Mutating a minibinder against a DUF86 protein

The target is a DUF86 domain-containing protein from Thermodesulfobacterium.

Target sequence: MVYFIRARSYFKYVQDLLKDLHLYKTKPEEFRKKAREIFQTGLKALWSLSQITPPDHPPSFQEIWQKALESVDPEDQEVLLEAKKIVFSEDKEIDEVFNTLKNFSSVIQKTLKPIL

Starting binder sequence: NEELERLARRLEEAIERAEELIDRIWKAGMKEEAEYMLWYLSRKLHEADELFVRAIKAAESDPEKLRKLIEELERLLDFIFRVIIKNERKLEQ

Modelled complex:
Amino acid sequence: MVYFIRARSYFKYVQDLLKDLHLYKTKPEEFRKKAREIFQTGLKALWSLSQITPPDHPPSFQEIWQKALESVDPEDQEVLLEAKKIVFSEDKEIDEVFNTLKNFSSVIQKTLKPIL
Amino acid sequence: NEELERLARRLEEAIERAEELIDRIWKAGMKEEAEYMLWYLSRKLHEADELFVRAIKAAESDPEKLRKLIEELERLLDFIFRVIIKNERKLEQ
């Protein structure tokens, strides 16, 4: 269905970025930049579920975040909250960031399963 | 209606090819271009879907409106495919 092109495309980007994230484990600044990109792209995938047409202007982060949070099951909202906390933290271990983003990606896949 | 069935198939093909094109642009490392194309083609495909829905309704009672909507939908789908083909060719360069 035409309404889900954006959600599917953004999620494919998340999966691709996550597969390559291990290549940056020896470059902490680049690793954290990629981690934030994965998080932001994943939020766009979830936000796109509520969008019939693309808006004429870029949405704010707060708008994307709120819609993404509303799109997942209540039990999964904590995964999104933890992902947000960890990708903007500079003192978390790289393996902890990586595992958090894998859980984040899994929640997105679960949420998008009916349209994949 | 055979014409509407054909246009439904064309619309479905356009959606599939748009997604494939966008994935190819992304995999080529051109993520800004991929996101632009995603939003542009999503908007155009939505316009085509709206025309198709209106054509389905017109088929029930208004043959002149149906004919006009079919012509408009054909032109829009032709345009969408031209955009897709143009960008596919860019990737081959």

Every structure and binding effect here is computed, not measured.

1. Problem: On binder helix 2, Glu35 hydrogen-bonds to target Tyr10 and pairs with Lys44, while Asp49 touches target Val2 and hydrogen-bonds to Tyr3. What happens to predicted binding with E35H and D49P? Solution: It likely drops sharply, and no reliable complex emerges. Histidine lacks the negative charge that suits target Lys44, and proline may break the helix.

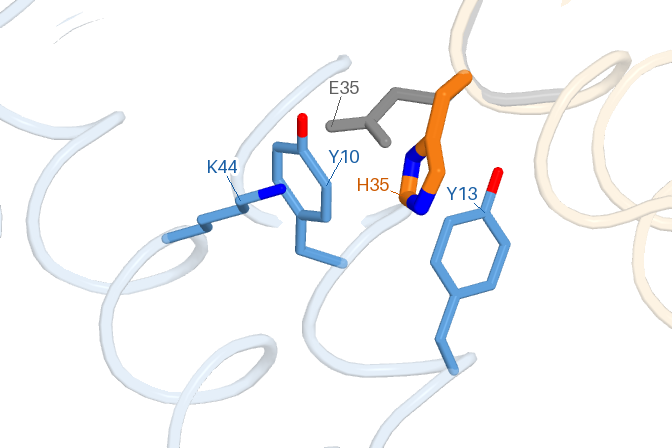
E35H overlaid on the earlier pose, with the old side chain gray, the new orange, and target Tyr10, Tyr13 and Lys44 blue. Dashes in these pictures mark polar contacts in a single prediction; a bond that most other predictions lack is treated as absent in the text.

2. Problem: Binder Ile15, on helix 1, touches target Val2 and Ile5. Leu38, on helix 2, nestles among target Ile5, Arg6, Ser9 and Tyr10. True or false: I15K with L38A would favor predicted binding. Solution: False; it is strongly disfavored. The binder's placement becomes uncertain, plausibly because added charge and lost bulk spoil hydrophobic packing.

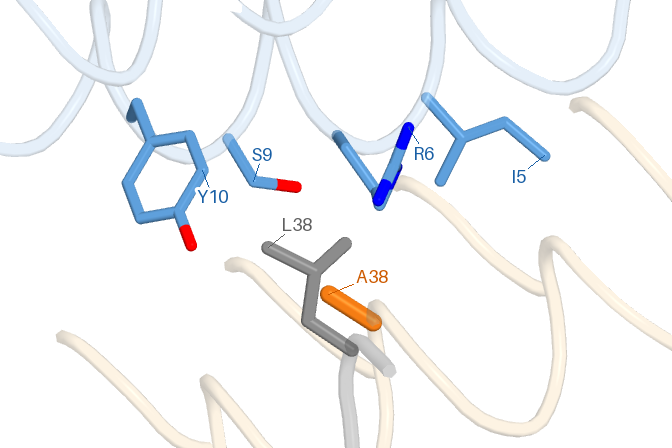
L38A beside target Ile5, Arg6, Ser9 and Tyr10.

3. Problem: I15V trims the side chain against target Val2 and Ile5, while K57A changes a helix 2 residue with no lasting target contact. Is this design a downgrade? Solution: No, a predicted upgrade, and it becomes the working design. Val15 still touches target Val2, as binder Leu11 and His46 now do, and His46 hydrogen-bonds to the backbone of target Ile52. Ala57 stays uninvolved. Valine may let the helices settle closer, though either mutation could be responsible.

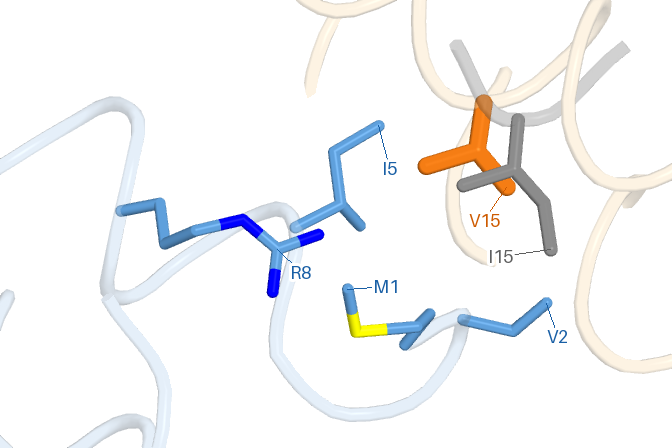
I15V beside target Met1, Val2, Ile5 and Arg8.

4. Problem: Binder Glu35 engages target Tyr10 and Lys44, and Leu45, on helix 2, grazes target Val2 and Ile5. True or false: E35Y with L45F would cost predicted binding. Solution: True, a great deal. No dependable pose forms, perhaps because the salt bridge is removed and the new rings crowd the interface.

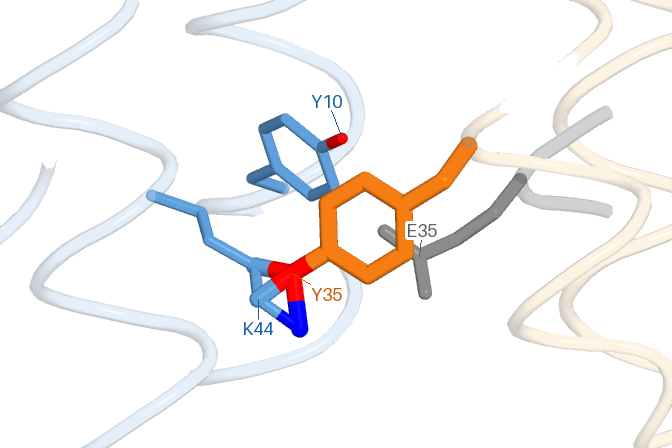
E35Y beside target Tyr10 and Lys44.

5. Problem: Binder Val15 rests on target Val2, and Leu45 brushes target Val2 and Ile5. How do V15A and L45F change binding? Solution: They are predicted to erode it badly. Both new residues touch target Val2, but binder Trp26 leaves target Ser9 and Tyr10 for Leu17. Redistributing bulk may tilt the binder.

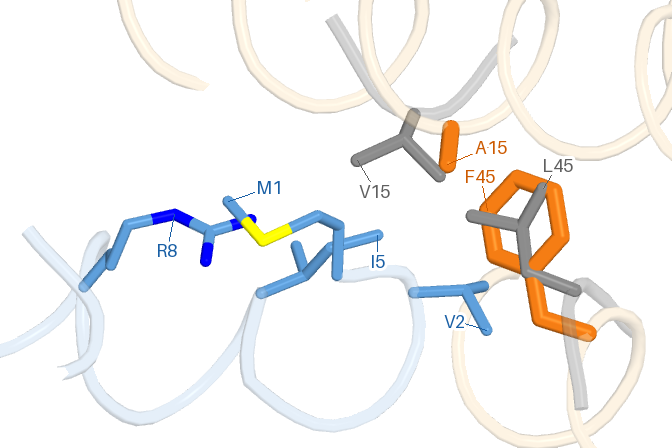
V15A and L45F beside target Met1, Val2, Ile5 and Arg8.

6. Problem: Binder Glu19, on helix 1, touches target Ile5 and pairs with Arg8. Arg43, on helix 2, pairs with target Asp56 and hydrogen-bonds to the Pro54 backbone. What happens to binding with E19Q and R43L? Solution: It is predicted to fall steeply. Gln19 keeps target Ile5 and hydrogen-bonds to Ser9, while Leu43 only skims target Pro54. The new bond probably cannot replace the lost salt bridges.

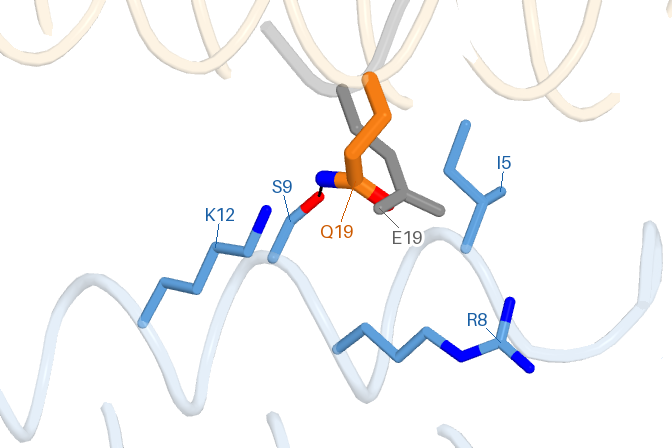
E19Q beside target Ile5, Arg8, Ser9 and Lys12.

7. Problem: Binder Ala18, on helix 1, scarcely reaches target Ile5. His46, on helix 2, contacts target Val2, Tyr3, Ile52 and Thr53. True or false: A18I with H46F would favor predicted binding. Solution: False; it is about unchanged, and neither mutation is kept. Ile18 presses against target Ile5, while Phe46 retains only target Tyr3 and Thr53. Gains and losses may cancel.

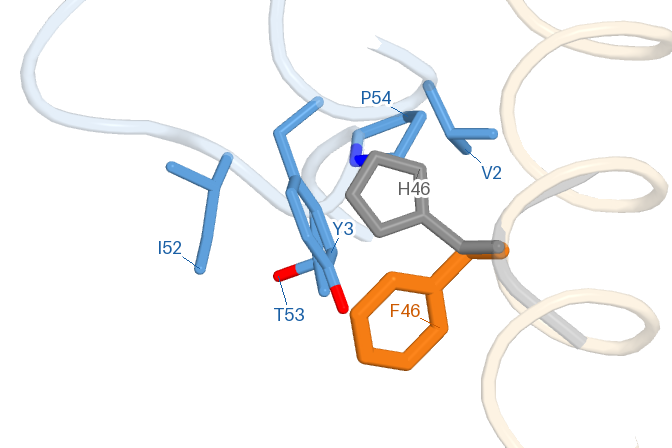
H46F beside target Val2, Tyr3, Ile52 and Thr53.

8. Problem: Binder Leu38 sits among target Ile5, Arg6, Ser9 and Tyr10, and Asp49 hydrogen-bonds to target Tyr3. Is L38Y with D49R a downgrade? Solution: Yes, a large predicted one, with no trustworthy pose. Tyrosine may overfill leucine's niche, and arginine is unlikely to reproduce aspartate's hydrogen bond.

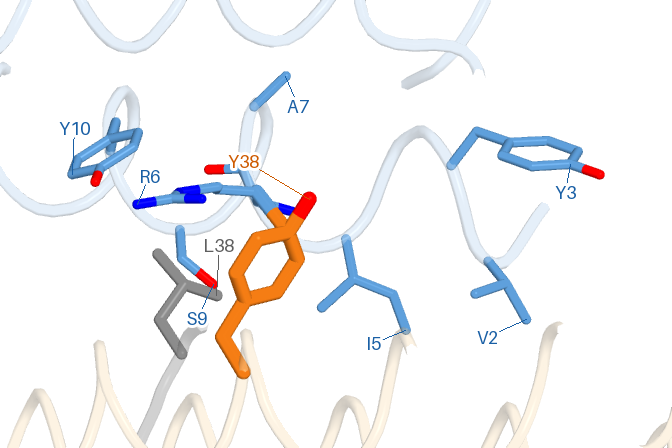
L38Y beside target Ile5, Arg6, Ser9 and Tyr10.

9. Problem: Binder Glu19 pairs with target Arg8, and Leu45 lies lightly against target Val2 and Ile5. True or false: E19M with L45E would cost predicted binding. Solution: True, heavily, and the docking is unresolved. The likely trouble is removing a charge that has a partner while adding one beside nonpolar residues.

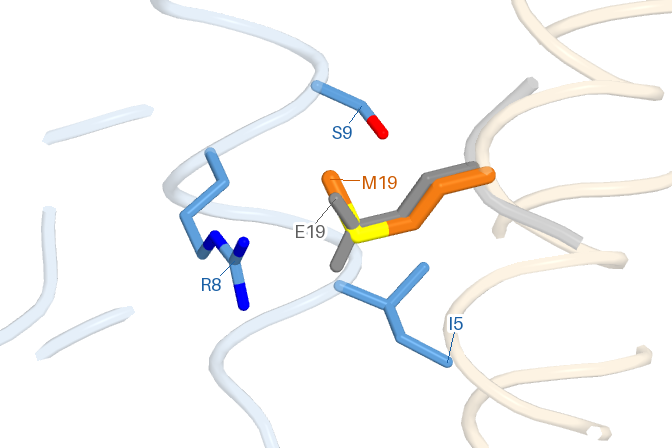
E19M beside target Ile5, Arg8 and Ser9.

10. Problem: On binder helix 1, Glu19 meets target Ile5 and Arg8, and Trp26 covers target Ser9, Tyr10 and Tyr13. How do E19Y and W26V change binding? Solution: They severely erode predicted binding, leaving no convincing complex. Losing both a salt bridge and a broad aromatic surface could explain it.

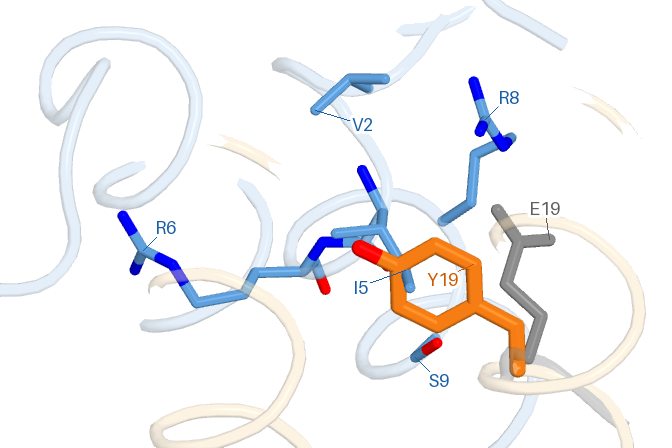
E19Y overlaid on the earlier pose, beside target Ile5, Arg8 and Ser9.

11. Problem: Binder Ile22, on helix 1, just reaches target Ser9, and Leu45 grazes target Val2 and Ile5. What happens to binding with I22M and L45S? Solution: It is expected to plunge, and no clear pose remains. Such light contacts do not explain this; these residues may support the binder's own fold.

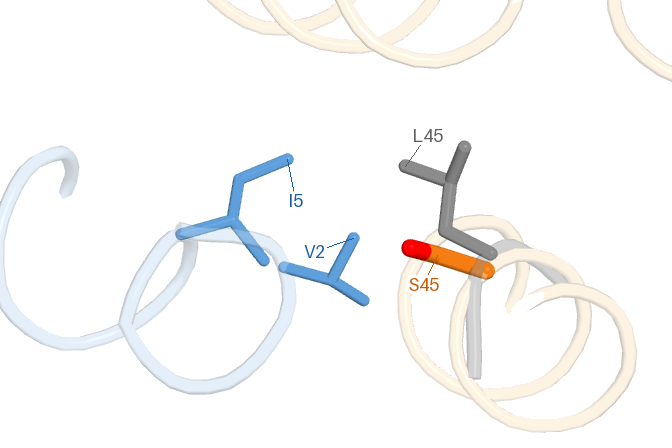
L45S overlaid on the earlier pose, beside target Val2 and Ile5.

12. Problem: Binder Glu19 and Arg43 form salt bridges with target Arg8 and Asp56, respectively. True or false: E19P with R43E would favor predicted binding. Solution: False; it is disfavored. Pro19 brushes target Ile5 and Ser9, and Glu43 touches target Pro54, but both bridges vanish. Proline may also strain helix 1, and glutamate may repel target Asp56.

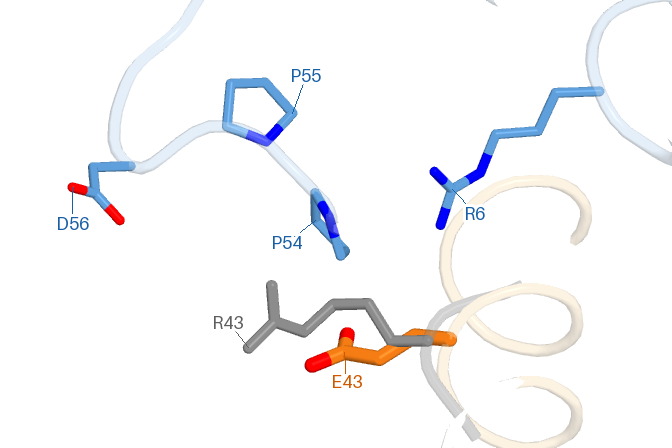
R43E beside target Arg6, Pro54, Pro55 and Asp56.

13. Problem: Binder Asp23, on helix 1, pairs with target Lys12 and lies near Asp16. Phe79, on helix 3, has no persistent target contact. Is D23N with F79Y a downgrade? Solution: No, a predicted upgrade, and both mutations join the working design. Asn23 still touches target Lys12 and now hydrogen-bonds to Asp16, although binder His46 loses target Val2 and Ile52. Relief of charge repulsion is the likely reason, but Tyr79, still off the interface, could contribute.

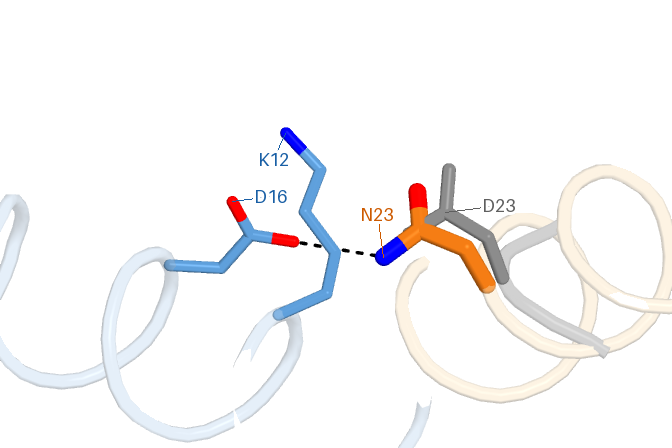
D23N beside target Lys12 and Asp16.

14. Problem: Binder Asn23 contacts target Lys12 and Asp16, and Trp26 spans target Ser9, Tyr10 and Tyr13. True or false: N23Q with W26V would cost predicted binding. Solution: True, much is lost. Gln23 keeps only target Lys12, and Val26 only target Tyr13. Glutamine may be too long for the hydrogen bond, and valine too small to reach both tyrosines.

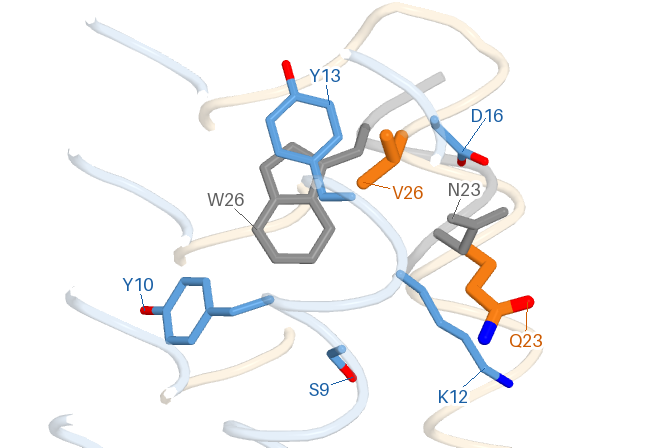
W26V and N23Q beside target Tyr10, Lys12, Tyr13 and Asp16.

15. Problem: Binder Val15 touches target Val2, and Glu19 engages target Ile5 and Arg8. How do V15E and E19Y change binding? Solution: They greatly erode predicted binding, and the pose becomes doubtful. Glutamate probably suits the nonpolar patch poorly, and tyrosine cannot keep the salt bridge.

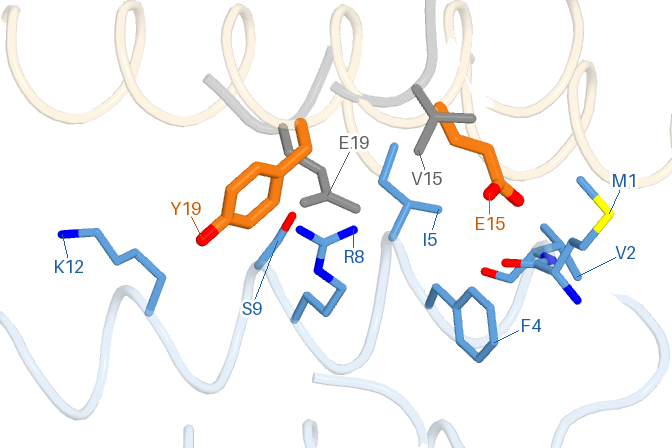
E19Y and V15E beside target Val2, Ile5, Arg8 and Lys12.

16. Problem: On binder helix 2, Tyr36 has no regular target partner, and His46 leans on target Tyr3 and Thr53. What happens to predicted binding with Y36R and H46E? Solution: It likely stays put, so the working design stands. Arg36 finds no partner, while Glu46 touches target Val2 and Tyr3 and pairs with Arg6. That gain may be offset as binder Trp39 and Arg43 lose hydrogen bonds to the target backbone.

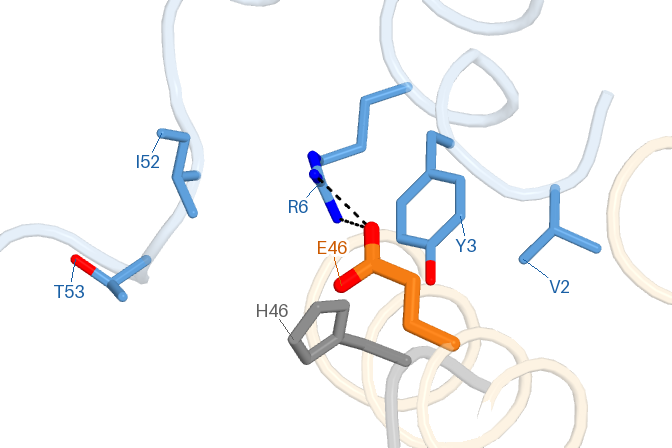
H46E beside target Val2, Tyr3, Arg6 and Thr53.

17. Problem: Binder Trp26 lies across target Ser9, Tyr10 and Tyr13, and Arg43 holds target Pro54 and Asp56. Is W26I with R43H a downgrade? Solution: Yes, a severe predicted one, with no settled placement. Isoleucine lacks a flat ring, and the shorter, mostly neutral histidine probably cannot pair with target Asp56.

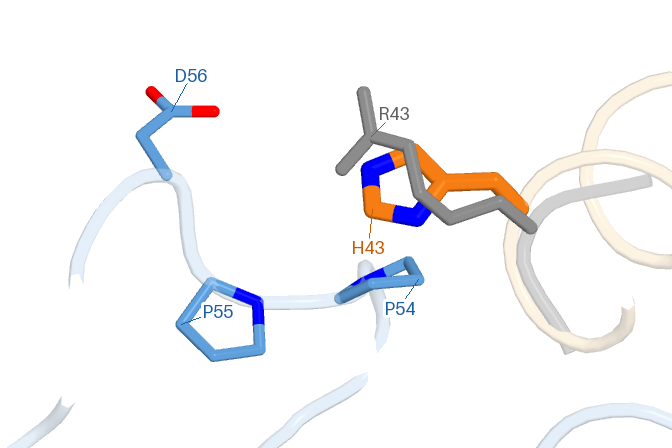
R43H beside target Pro54, Pro55 and Asp56.

18. Problem: On binder helix 1, Leu11 touches target Val2, and Trp26 covers target Ser9, Tyr10 and Tyr13. Should L11I with W26F be considered a downgrade? Solution: No, a predicted upgrade, and both mutations are kept. Ile11 only grazes target Val2, while Phe26 retains target Tyr10 and Tyr13. A smaller ring seems sufficient, but the contacts do not explain the gain, and neither mutation can be credited alone.

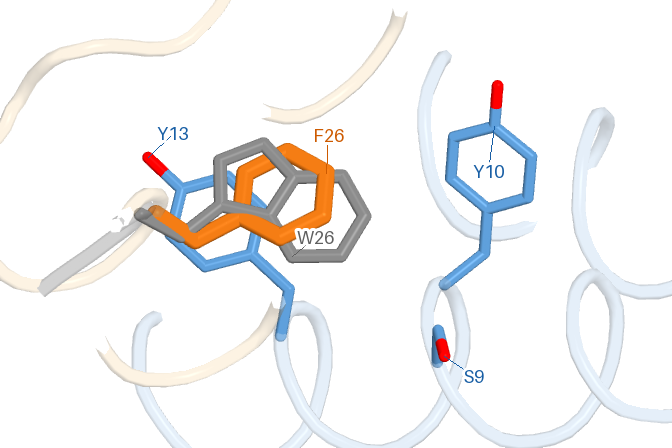
W26F beside target Ser9, Tyr10 and Tyr13.

Design 18 is the best overall. It carries L11I, I15V, D23N, W26F, K57A and F79Y, has a confidently modelled interface, and is predicted to bind far better than the start.

Final sequence: NEELERLARRIEEAVERAEELINRIFKAGMKEEAEYMLWYLSRKLHEADELFVRAIAAAESDPEKLRKLIEELERLLDYIFRVIIKNERKLEQ

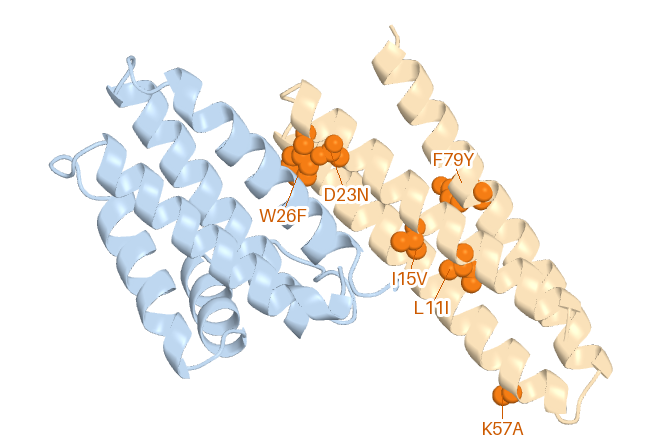
The final complex, with the target pale blue, the binder pale orange and the mutated side chains as orange spheres.

Because the mutations come in pairs, preferences at single positions are inferences. On binder helix 1, the predictions favor a modest hydrophobic residue at 15 against target Val2 and Ile5, glutamate at 19 for target Arg8, neutral asparagine at 23 beside target Asp16, and an aromatic ring at 26 across target Tyr10 and Tyr13.

On helix 2, they favor Glu35 for target Tyr10 and Lys44, leucines at 38 and 45 around target Ile5, Arg43 for the target's Pro54 to Asp56 loop, and Asp49 for target Tyr3. Binder position 46 appears tolerant, accepting histidine, phenylalanine or glutamate. The predictions disfavor breaking the salt bridges at 19, 35 and 43, placing charge at 15 or 45, resizing the leucines, removing the ring at 26, and putting proline in either helix.